# Antibody Fv variants against a putative Nitrososphaeraceae transcriptional regulator

An arginine on one of the target's helices stood out at this site, surrounded in the starting design by two glutamates, a tyrosine, a threonine and a leucine of the antibody. The target was a putative transcriptional regulator from Nitrososphaeraceae, and the binder was an antibody Fv. All structures and binding outcomes here were computed, and none was measured.

Target: MSDKECSMIMEAVYDMPELKSCPIETTFKIIGKRWTVLIIRELLRGTTQFNRFLENIEGITPKVLTERLRELQRFGIVRRQIVSDSPIRVEYGLTDLGKEFEPVLLAAASFSMRHMPTTVFKDGKPRTPDDILMRQQ

Starting design: VH: EVQLVQSGAEVKKPGASVKVSCKASGYTFDDYYMHWVRQAPGQGLEWIGGIDPEVGIGFYRRKFQGRVTMTADTSTSTVYMELSSLRSEDTAVYYCAREMGYGPLSFSYWGQGTLVTVSS VL: DVQVTQSPSSLSASVGDRVTITCRSSQSLVIYNGINYLSWYLHKPGKAPQLLIYEASNRASGVPDRFSGSGSGTDFTLTISSLQPEDFATYYCQQTLEEPETFGQGTKVEIK

Modelled complex:
């Protein structure tokens, strides 16, 4: 379905201003490929080193990880930078824009925690992110 | 002061392999992606692929997948491109090019080029 | 793959002429932040290519003011305001939004 058709549906459903493109599709151009969301999750958790992404993201290969990190750089979500005040090495981090994905990831997690609890939790009981966050540091 | 110096011209037969080197100086080698681009006689520029020298991982244009390997040696600040199963269509000048460290990933510095001739 | 196509393939011009070269992309090269993933290069036979313009409109370090880039999305222009003898070369646009990164077919600028 074209961007124009999606925009017409969004305008009809939500009483929105005239759209140039579909906002859902625009966001999923960034995060719609396999593992991209998990890379962003790892960056939000403070993972910065290439080998740590490989360890923490099950099934991703070095080739795909390189490809996804380069894509995220092009989108302005990730920066590749040298760590100062130590032996020079490359670290990955979220840009200020990239950090705006945190509420998006929380919303996605909320859906599965509430509606797919038997898949998500050992005890199969539904929860919200607020239930989890209140129990964490 | 950034310099990329490539190895000399090569003449190869079809079916052989060639390994071209690109020695970098004037910057921190591990910090920047290195790319390879070729120009066949009478043709334009064609991107082959690149490498992250920090982790040694190459990423290649699909048409070269399986025939090209890129490696990096941080101790000598040198990137290598090896192209196997050479054909006459692979005759070209091969350039290494360093990606910018920010923004749109343009190629800010280029090597002098290496002519690879594949003749039967 | 994203394709970029230059026009014209070649042109003849005299020193002092204003020269324009266009690059058209099969998809938009601008993203949400307004940045265009389009670069321009100058290439002379026997020499390394030289970056002229990045982000569609930013001159690279050491590039003379006579070179300018403009455009956004799918249509881009390289302008040389007053052609100099050293500007006779082949010019390439390049998209860097998606891999494989691709170049235009080139525009050869020749002496009239």
């Amino acid at each position: 379905m074209s961007d124009k058709e999606c925009s017409m549906i969004m305008e009809a459903v939500y009483d929105m201003p005239e759209l140039k493109s579909c906002p859902i599709e625009t966001t999923f151009k960034i995060i719609g490929k396999r593992w991209t969301v998990l890379i962003i999750r790892e960056l939000l958790r403070g993972t910065t080193q290439f080998n740590r992404f490989l360890e923490n993201i099950e099934g991703i290969t070095p080739k795909v990880l390189t490809e996804r990190l380069r894509e995220l750089q092009r989108f302005g979500i990730v920066r590749r930078q040298i760590v100062s005040d130590s032996p020079i090495r490359v670290e990955y981090g979220l840009t200020d824009l990239g950090k705006e994905f945190e509420p998006v990831l929380l919303a996605a997690a909320s859906f599965s925690m509430r509606h797919m609890p038997t898949t998500v939790f050992k005890d199969g009981k539904p929860r919200t992110p607020d239930d989890i966050l209140m129990r964490q540091q | 002061e950034v310099q990329l110096v490539q190895s000399g011209a090569e003449v190869k037969k079809p079916g052989a392999s060639v390994k071209v080197s690109c020695k970098a100086s004037g910057y921190t080698f591990d910090d920047y992606y290195m790319h390879w681009v070729r120009q066949a006689p009478g043709q334009g520029l064609e991107w082959i692929g690149g490498i992250d020298p920090e982790v040694g991982i190459g990423f290649y244009r699909r048409k070269f997948q399986g025939r090209v390997t890129m490696t990096a040696d941080t101790s000598t600040s040198t990137v290598y491109m090896e192209l196997s199963s050479l054909r006459s269509e692979d005759t070209a000048v091969y350039y290494c090019a360093r990606e910018m460290g920010y923004g749109p990933l343009s190629f800010s510095y280029w090597g002098q080029g290496t002519l690879v001739t594949v003749s039967s | 793959d994203v394709q970029v196509t230059q026009s014209p393939s070649s042109l003849s011009a005299s020193v002092g002429d204003r020269v324009t070269i266009t690059c058209r992309s099969s998809q938009s090269l601008v993203i949400y932040n307004g940045i265009n993933y389009l670069s321009w290069y100058l290439h002379k036979p026997g020499k390394a290519p030289q970056l002229l313009i990045y982000e569609a409109s930013n001159r690279a370090s050491g590039v003379p003011d006579r070179f300018s880039g403009s455009g956004s999305g799918t249509d881009f222009t390289l302008t040389i305001s007053s052609l100099q003898p050293e500007d006779f070369a082949t010019y390439y646009c390049q998209q860097t939004l998606e891999e494989p990164e691709t170049f235009g077919q080139g525009t050869k600028v020749e002496i009239k």

That arginine was target Arg74, and target Arg70 and Arg80 added further positive charge to the site. Residues are numbered sequentially along each chain, not by an antibody scheme.

## Trial 1: heavy-chain Tyr32 to Trp

Heavy-chain Tyr32, which grazed target Arg80 from CDR-H1, was mutated to Trp. The variant's predicted affinity was lower than that of the starting design, which remained the current lead. No reliable bound structure emerged, so contacts could not explain the loss.

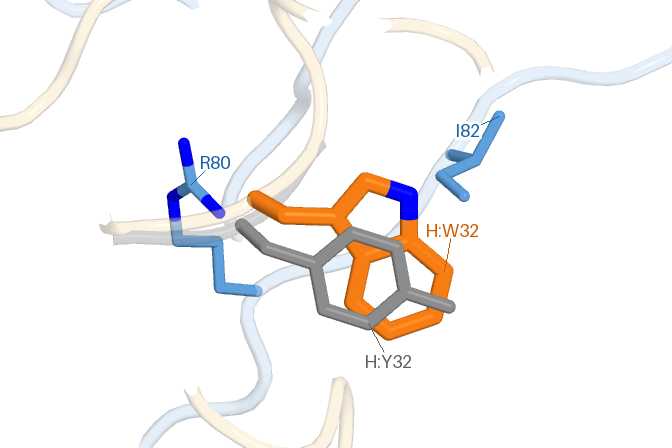
Heavy-chain Tyr32 to Trp, with the old side chain gray, the new one orange, and target Arg80 and Ile82 blue. Throughout, dashed lines are the polar contacts of just the one model drawn; the text goes by what most predictions agree on, which may be fewer bonds.

## Trial 2: heavy-chain Tyr32 to Val

The same heavy-chain Tyr32, lightly touching target Arg80, became Val. The computed result was a loss in binding relative to the current lead. Again the complex could not be placed with confidence. Since a larger and a smaller residue both fell short, tyrosine may have suited the loop's shape.

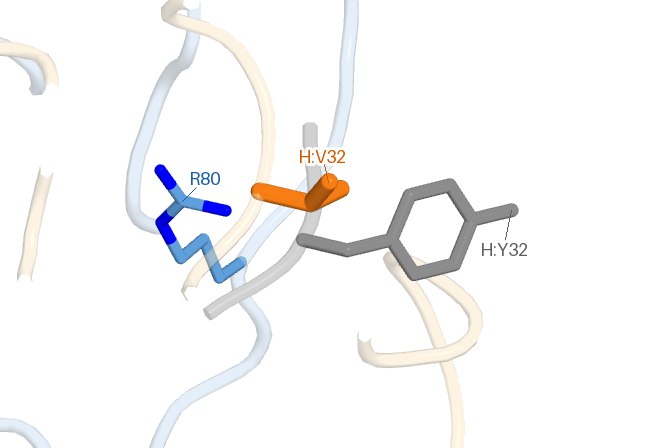
Heavy-chain Tyr32 to Val, shown with target Arg80.

## Trial 3: heavy-chain Leu105 to Phe

Heavy-chain Leu105 in CDR-H3, which rested against target Arg74, was changed to Phe. The mutation was predicted to help, and it was carried forward. The ring kept that contact and also reached target Gln73, probably because its broad face covered more of the helix.

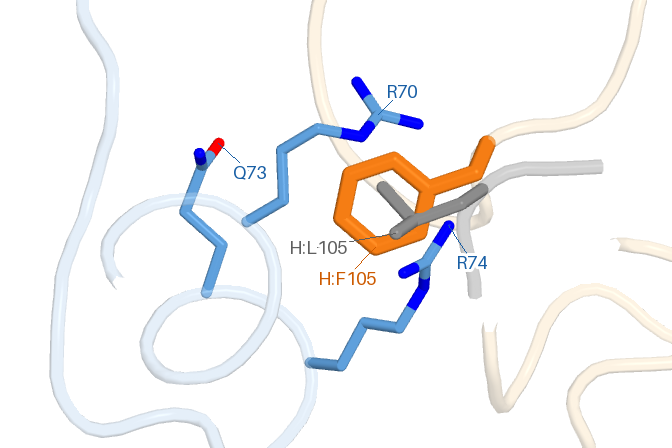
Heavy-chain Leu105 to Phe, with target Arg70, Gln73 and Arg74.

## Trial 4: heavy-chain Asp30 to Thr

Thr replaced heavy-chain Asp30, a CDR-H1 residue in marginal contact with target Arg80 and Val90. Modelled binding improved, and the variant became the current lead. Thr was just as peripheral. Elsewhere, heavy-chain Ile57 settled against target Thr66, while heavy-chain Glu54 lost contact with target Val90. These shifts gave no clear reason for the gain.

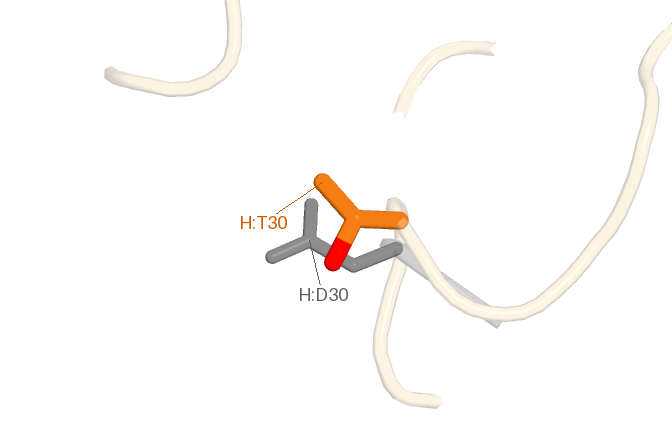
Heavy-chain Asp30 to Thr, with no target residue near enough to draw.

## Trial 5: heavy-chain Tyr102 to Asp and light-chain Leu97 to Phe

Heavy-chain Tyr102 in CDR-H3, without a stable target contact, became Asp, and light-chain Leu97 in CDR-L3, which brushed target Arg74, became Phe. Predicted binding surpassed that of the current lead, and both mutations were kept.

The Asp lightly touched target Arg79 and Arg80, while the Phe still only brushed target Arg74. Heavy-chain Asp31 lost contact with target Arg89, and light-chain Tyr32 lost its contact with target Ile30 and its hydrogen bond to the target Phe75 backbone. Extra negative charge near the arginines may have helped, but neither mutation was tested alone.

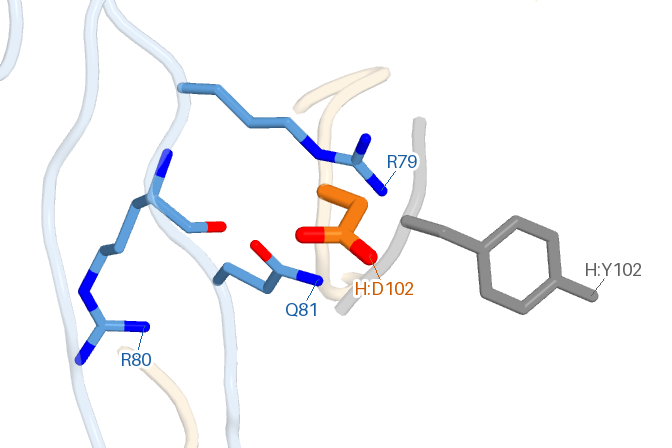
Heavy-chain Tyr102 to Asp, with target Arg79, Arg80 and Gln81.

## Trial 6: light-chain Glu101 to Phe

Light-chain Glu101 in CDR-L3, which lay against target Arg74 and formed a salt bridge with it, was mutated to Phe. Expected affinity was lower than the current lead's. The ring kept the packing but not the salt bridge, and a backbone hydrogen bond to that arginine passed from light-chain Thr96 to light-chain Phe97. Packing apparently could not replace the charge pair.

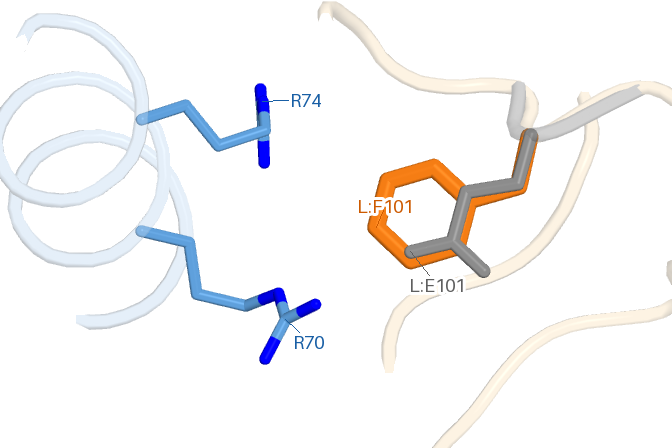
Light-chain Glu101 to Phe, with target Arg70 and Arg74.

## Trial 7: light-chain Ala60 to Phe

Light-chain Ala60 in CDR-L2, which had no lasting contact with the target, became Phe. The predicted result was approximate parity in binding, and the current lead stood. Phe found no partner either, so the position probably lay too far away to matter.

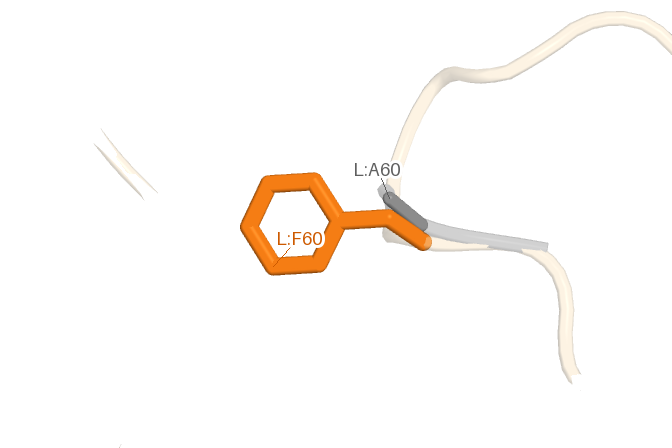
Light-chain Ala60 to Phe, with no target residue within drawing range.

## Trial 8: light-chain Tyr32 to His

His replaced light-chain Tyr32, which leaned on target Leu97 from CDR-L1. The mutation seemed to do little to computed binding and was not retained. His made the same contact, suggesting that either ring could serve there.

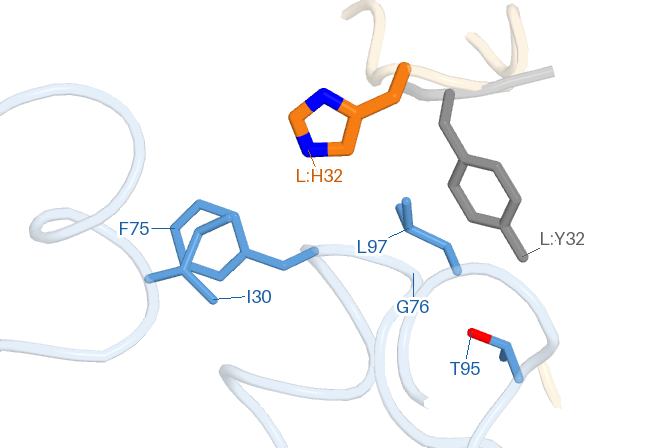
Light-chain Tyr32 to His, with target Ile30, Phe75, Gly76, Thr95 and Leu97.

## Trial 9: heavy-chain Tyr33 to Asp

Heavy-chain Tyr33 in CDR-H1, packed against both target Arg70 and Arg80, was changed to Asp. Predicted binding was greatly weakened relative to the current lead. Asp formed salt bridges with both arginines, but heavy-chain Asp52 lost its own to target Arg80. The ring's packing was probably worth more than the new charge pairs, and the two acids may have competed for one arginine.

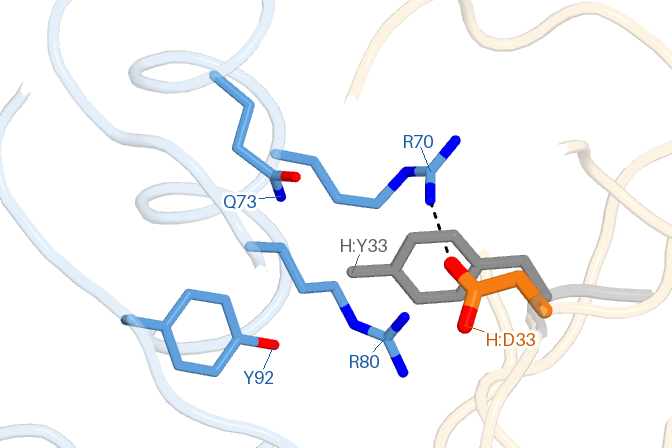
Heavy-chain Tyr33 to Asp, with target Arg70, Gln73, Arg80 and Tyr92.

## Trial 10: heavy-chain Ile57 to Asn and light-chain Glu98 to Trp

Heavy-chain Ile57 in CDR-H2, which sat against target Pro62 and Thr66, became Asn, and light-chain Glu98 in CDR-L3, which skimmed target Arg74, became Trp. Modelled binding trailed that of the current lead, and neither mutation was kept.

Asn hydrogen-bonded to target Thr66 but left target Pro62, and Trp held no steady contact. Salt bridges from heavy-chain Asp52 to target Arg80 and from light-chain Glu99 to target Arg70 disappeared. New packing by heavy-chain Phe105 and light-chain Phe97 apparently did not compensate, though the cost could not be divided between the mutations.

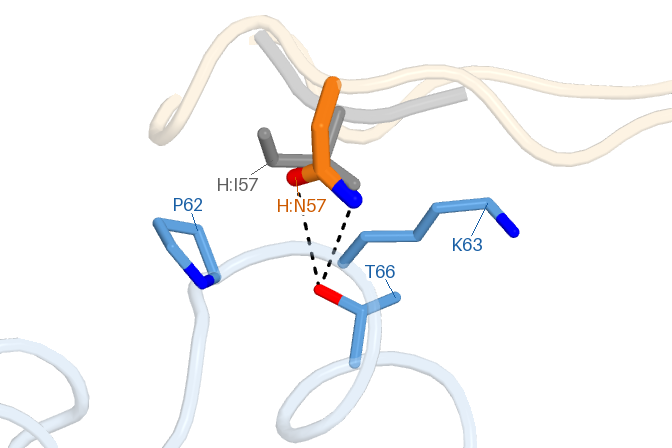
Heavy-chain Ile57 to Asn, with target Pro62, Lys63 and Thr66.

## Trial 11: light-chain Glu98 to Phe

Light-chain Glu98, at the fringe of target Arg74, was mutated alone to Phe. Predicted affinity was lower than the current lead's. The new ring did not engage the target. Light-chain Phe97 gained packing against target Arg74 and Phe75, while light-chain Glu101 stopped packing against target Arg74 and added a salt bridge to target Arg70. The removed acid may have attracted this basic patch even without close contact.

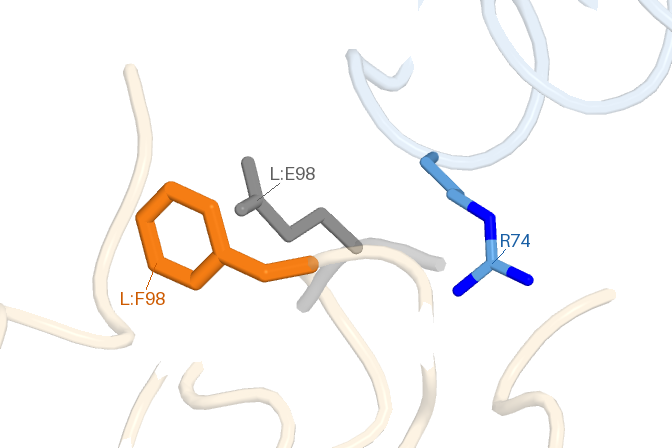
Light-chain Glu98 to Phe, shown with target Arg74.

## Trial 12: heavy-chain Phe59 to Val

Val replaced heavy-chain Phe59, which lay on target Arg70 from CDR-H2. The computed result was a loss in binding relative to the current lead. Val touched target Thr66 and Glu67 instead, which probably did not make up for uncovering the arginine.

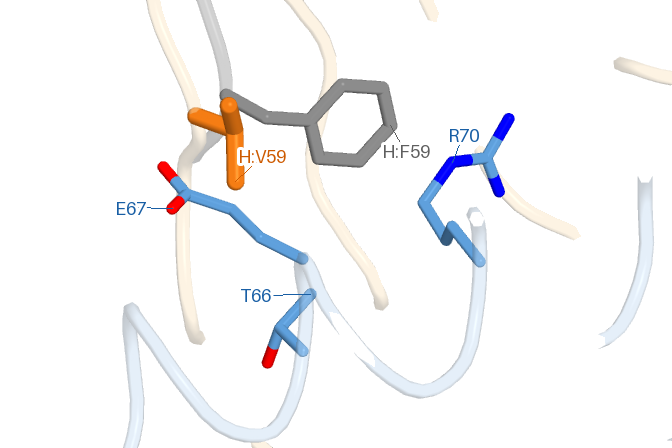
Heavy-chain Phe59 to Val, with target Thr66, Glu67 and Arg70.

## Trial 13: heavy-chain Phe59 to Arg

Heavy-chain Phe59, the same partner of target Arg70, became Arg. The mutation was predicted to hurt binding and was dropped. Like Val, Arg moved onto target Thr66 and Glu67. Heavy-chain Phe105 picked up target Arg70, and light-chain Glu99 lost its packing against target Arg74. Both replacements suggested that an aromatic face against target Arg70 mattered here.

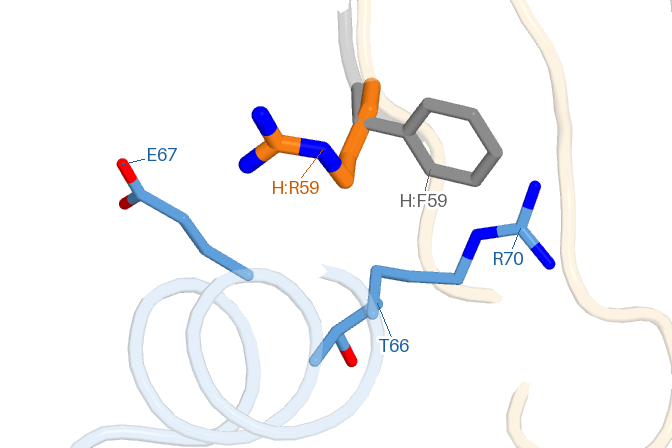
Heavy-chain Phe59 to Arg, with target Thr66, Glu67 and Arg70.

## Trial 14: heavy-chain Tyr33 to Gly

Heavy-chain Tyr33, in contact with target Arg70 and Arg80, was mutated to Gly. Expected binding weakened relative to the current lead. Gly made no lasting contact, although heavy-chain Phe105 reached target Arg70 and light-chain Ile31 reached target Phe75. As with Asp, the missing ring was the likely cause.

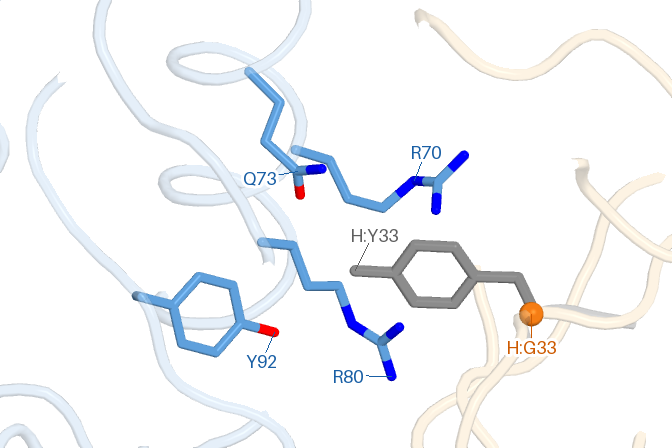
Heavy-chain Tyr33 to Gly, with target Arg70, Gln73, Arg80 and Tyr92.

## Trial 15: heavy-chain Glu54 to Asn

Heavy-chain Glu54 in CDR-H2, by then without a stable target contact, became Asn. Predicted binding surpassed that of the current lead, and the mutation was kept. Asn nestled against target Val90, where a shorter, neutral side chain was probably easier to accommodate than a charged one.

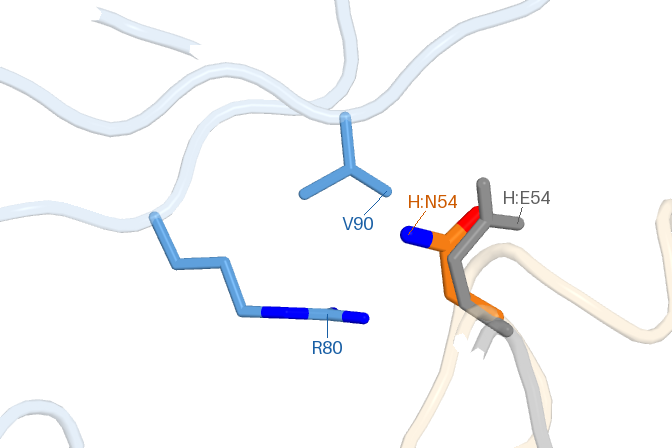
Heavy-chain Glu54 to Asn, with target Arg80 and Val90.

## The final design

The best design came from trial 15. It carried heavy-chain Asp30 to Thr, Glu54 to Asn, Tyr102 to Asp and Leu105 to Phe, together with light-chain Leu97 to Phe. Its predicted binding was far better than the starting design's, and its interface was modelled with moderate confidence.

Final design: VH: EVQLVQSGAEVKKPGASVKVSCKASGYTFTDYYMHWVRQAPGQGLEWIGGIDPNVGIGFYRRKFQGRVTMTADTSTSTVYMELSSLRSEDTAVYYCAREMGDGPFSFSYWGQGTLVTVSS VL: DVQVTQSPSSLSASVGDRVTITCRSSQSLVIYNGINYLSWYLHKPGKAPQLLIYEASNRASGVPDRFSGSGSGTDFTLTISSLQPEDFATYYCQQTFEEPETFGQGTKVEIK

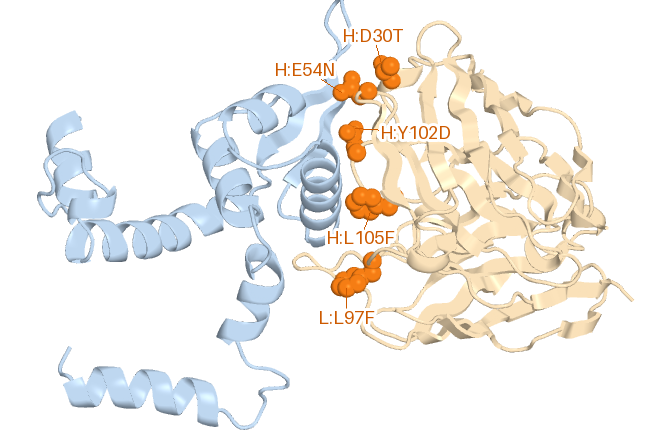
The whole final complex, with the target pale blue, the binder pale orange, and side chains that differ from the start as orange spheres.

## What the target wanted from a binder

The predictions favored meeting the target's arginines with both aromatic rings and acids, each in its own place. Rings were preferred at heavy-chain Tyr33 against target Arg70 and Arg80, heavy-chain Phe59 against target Arg70, and heavy-chain Phe105 against target Gln73 and Arg74. Salt bridges joined heavy-chain Asp52 to target Arg80, heavy-chain Glu99 to target Arg70, light-chain Glu99 to target Arg70 and Arg74, and light-chain Glu101 to target Arg74. Of these acids, only the last was tested by mutation.

Toward the edges, the predictions favored neutral heavy-chain Asn54 beside target Val90 and accepted Tyr or His at light-chain position 32. Nonpolar heavy-chain Ile57 covered target Pro62 and Thr66, though its contribution was never isolated.

The models argued against replacing heavy-chain Tyr32 with Trp or Val, exchanging light-chain Glu98 or Glu101 for aromatics, and removing the rings that lay on the arginines, even when the replacement offered new salt bridges.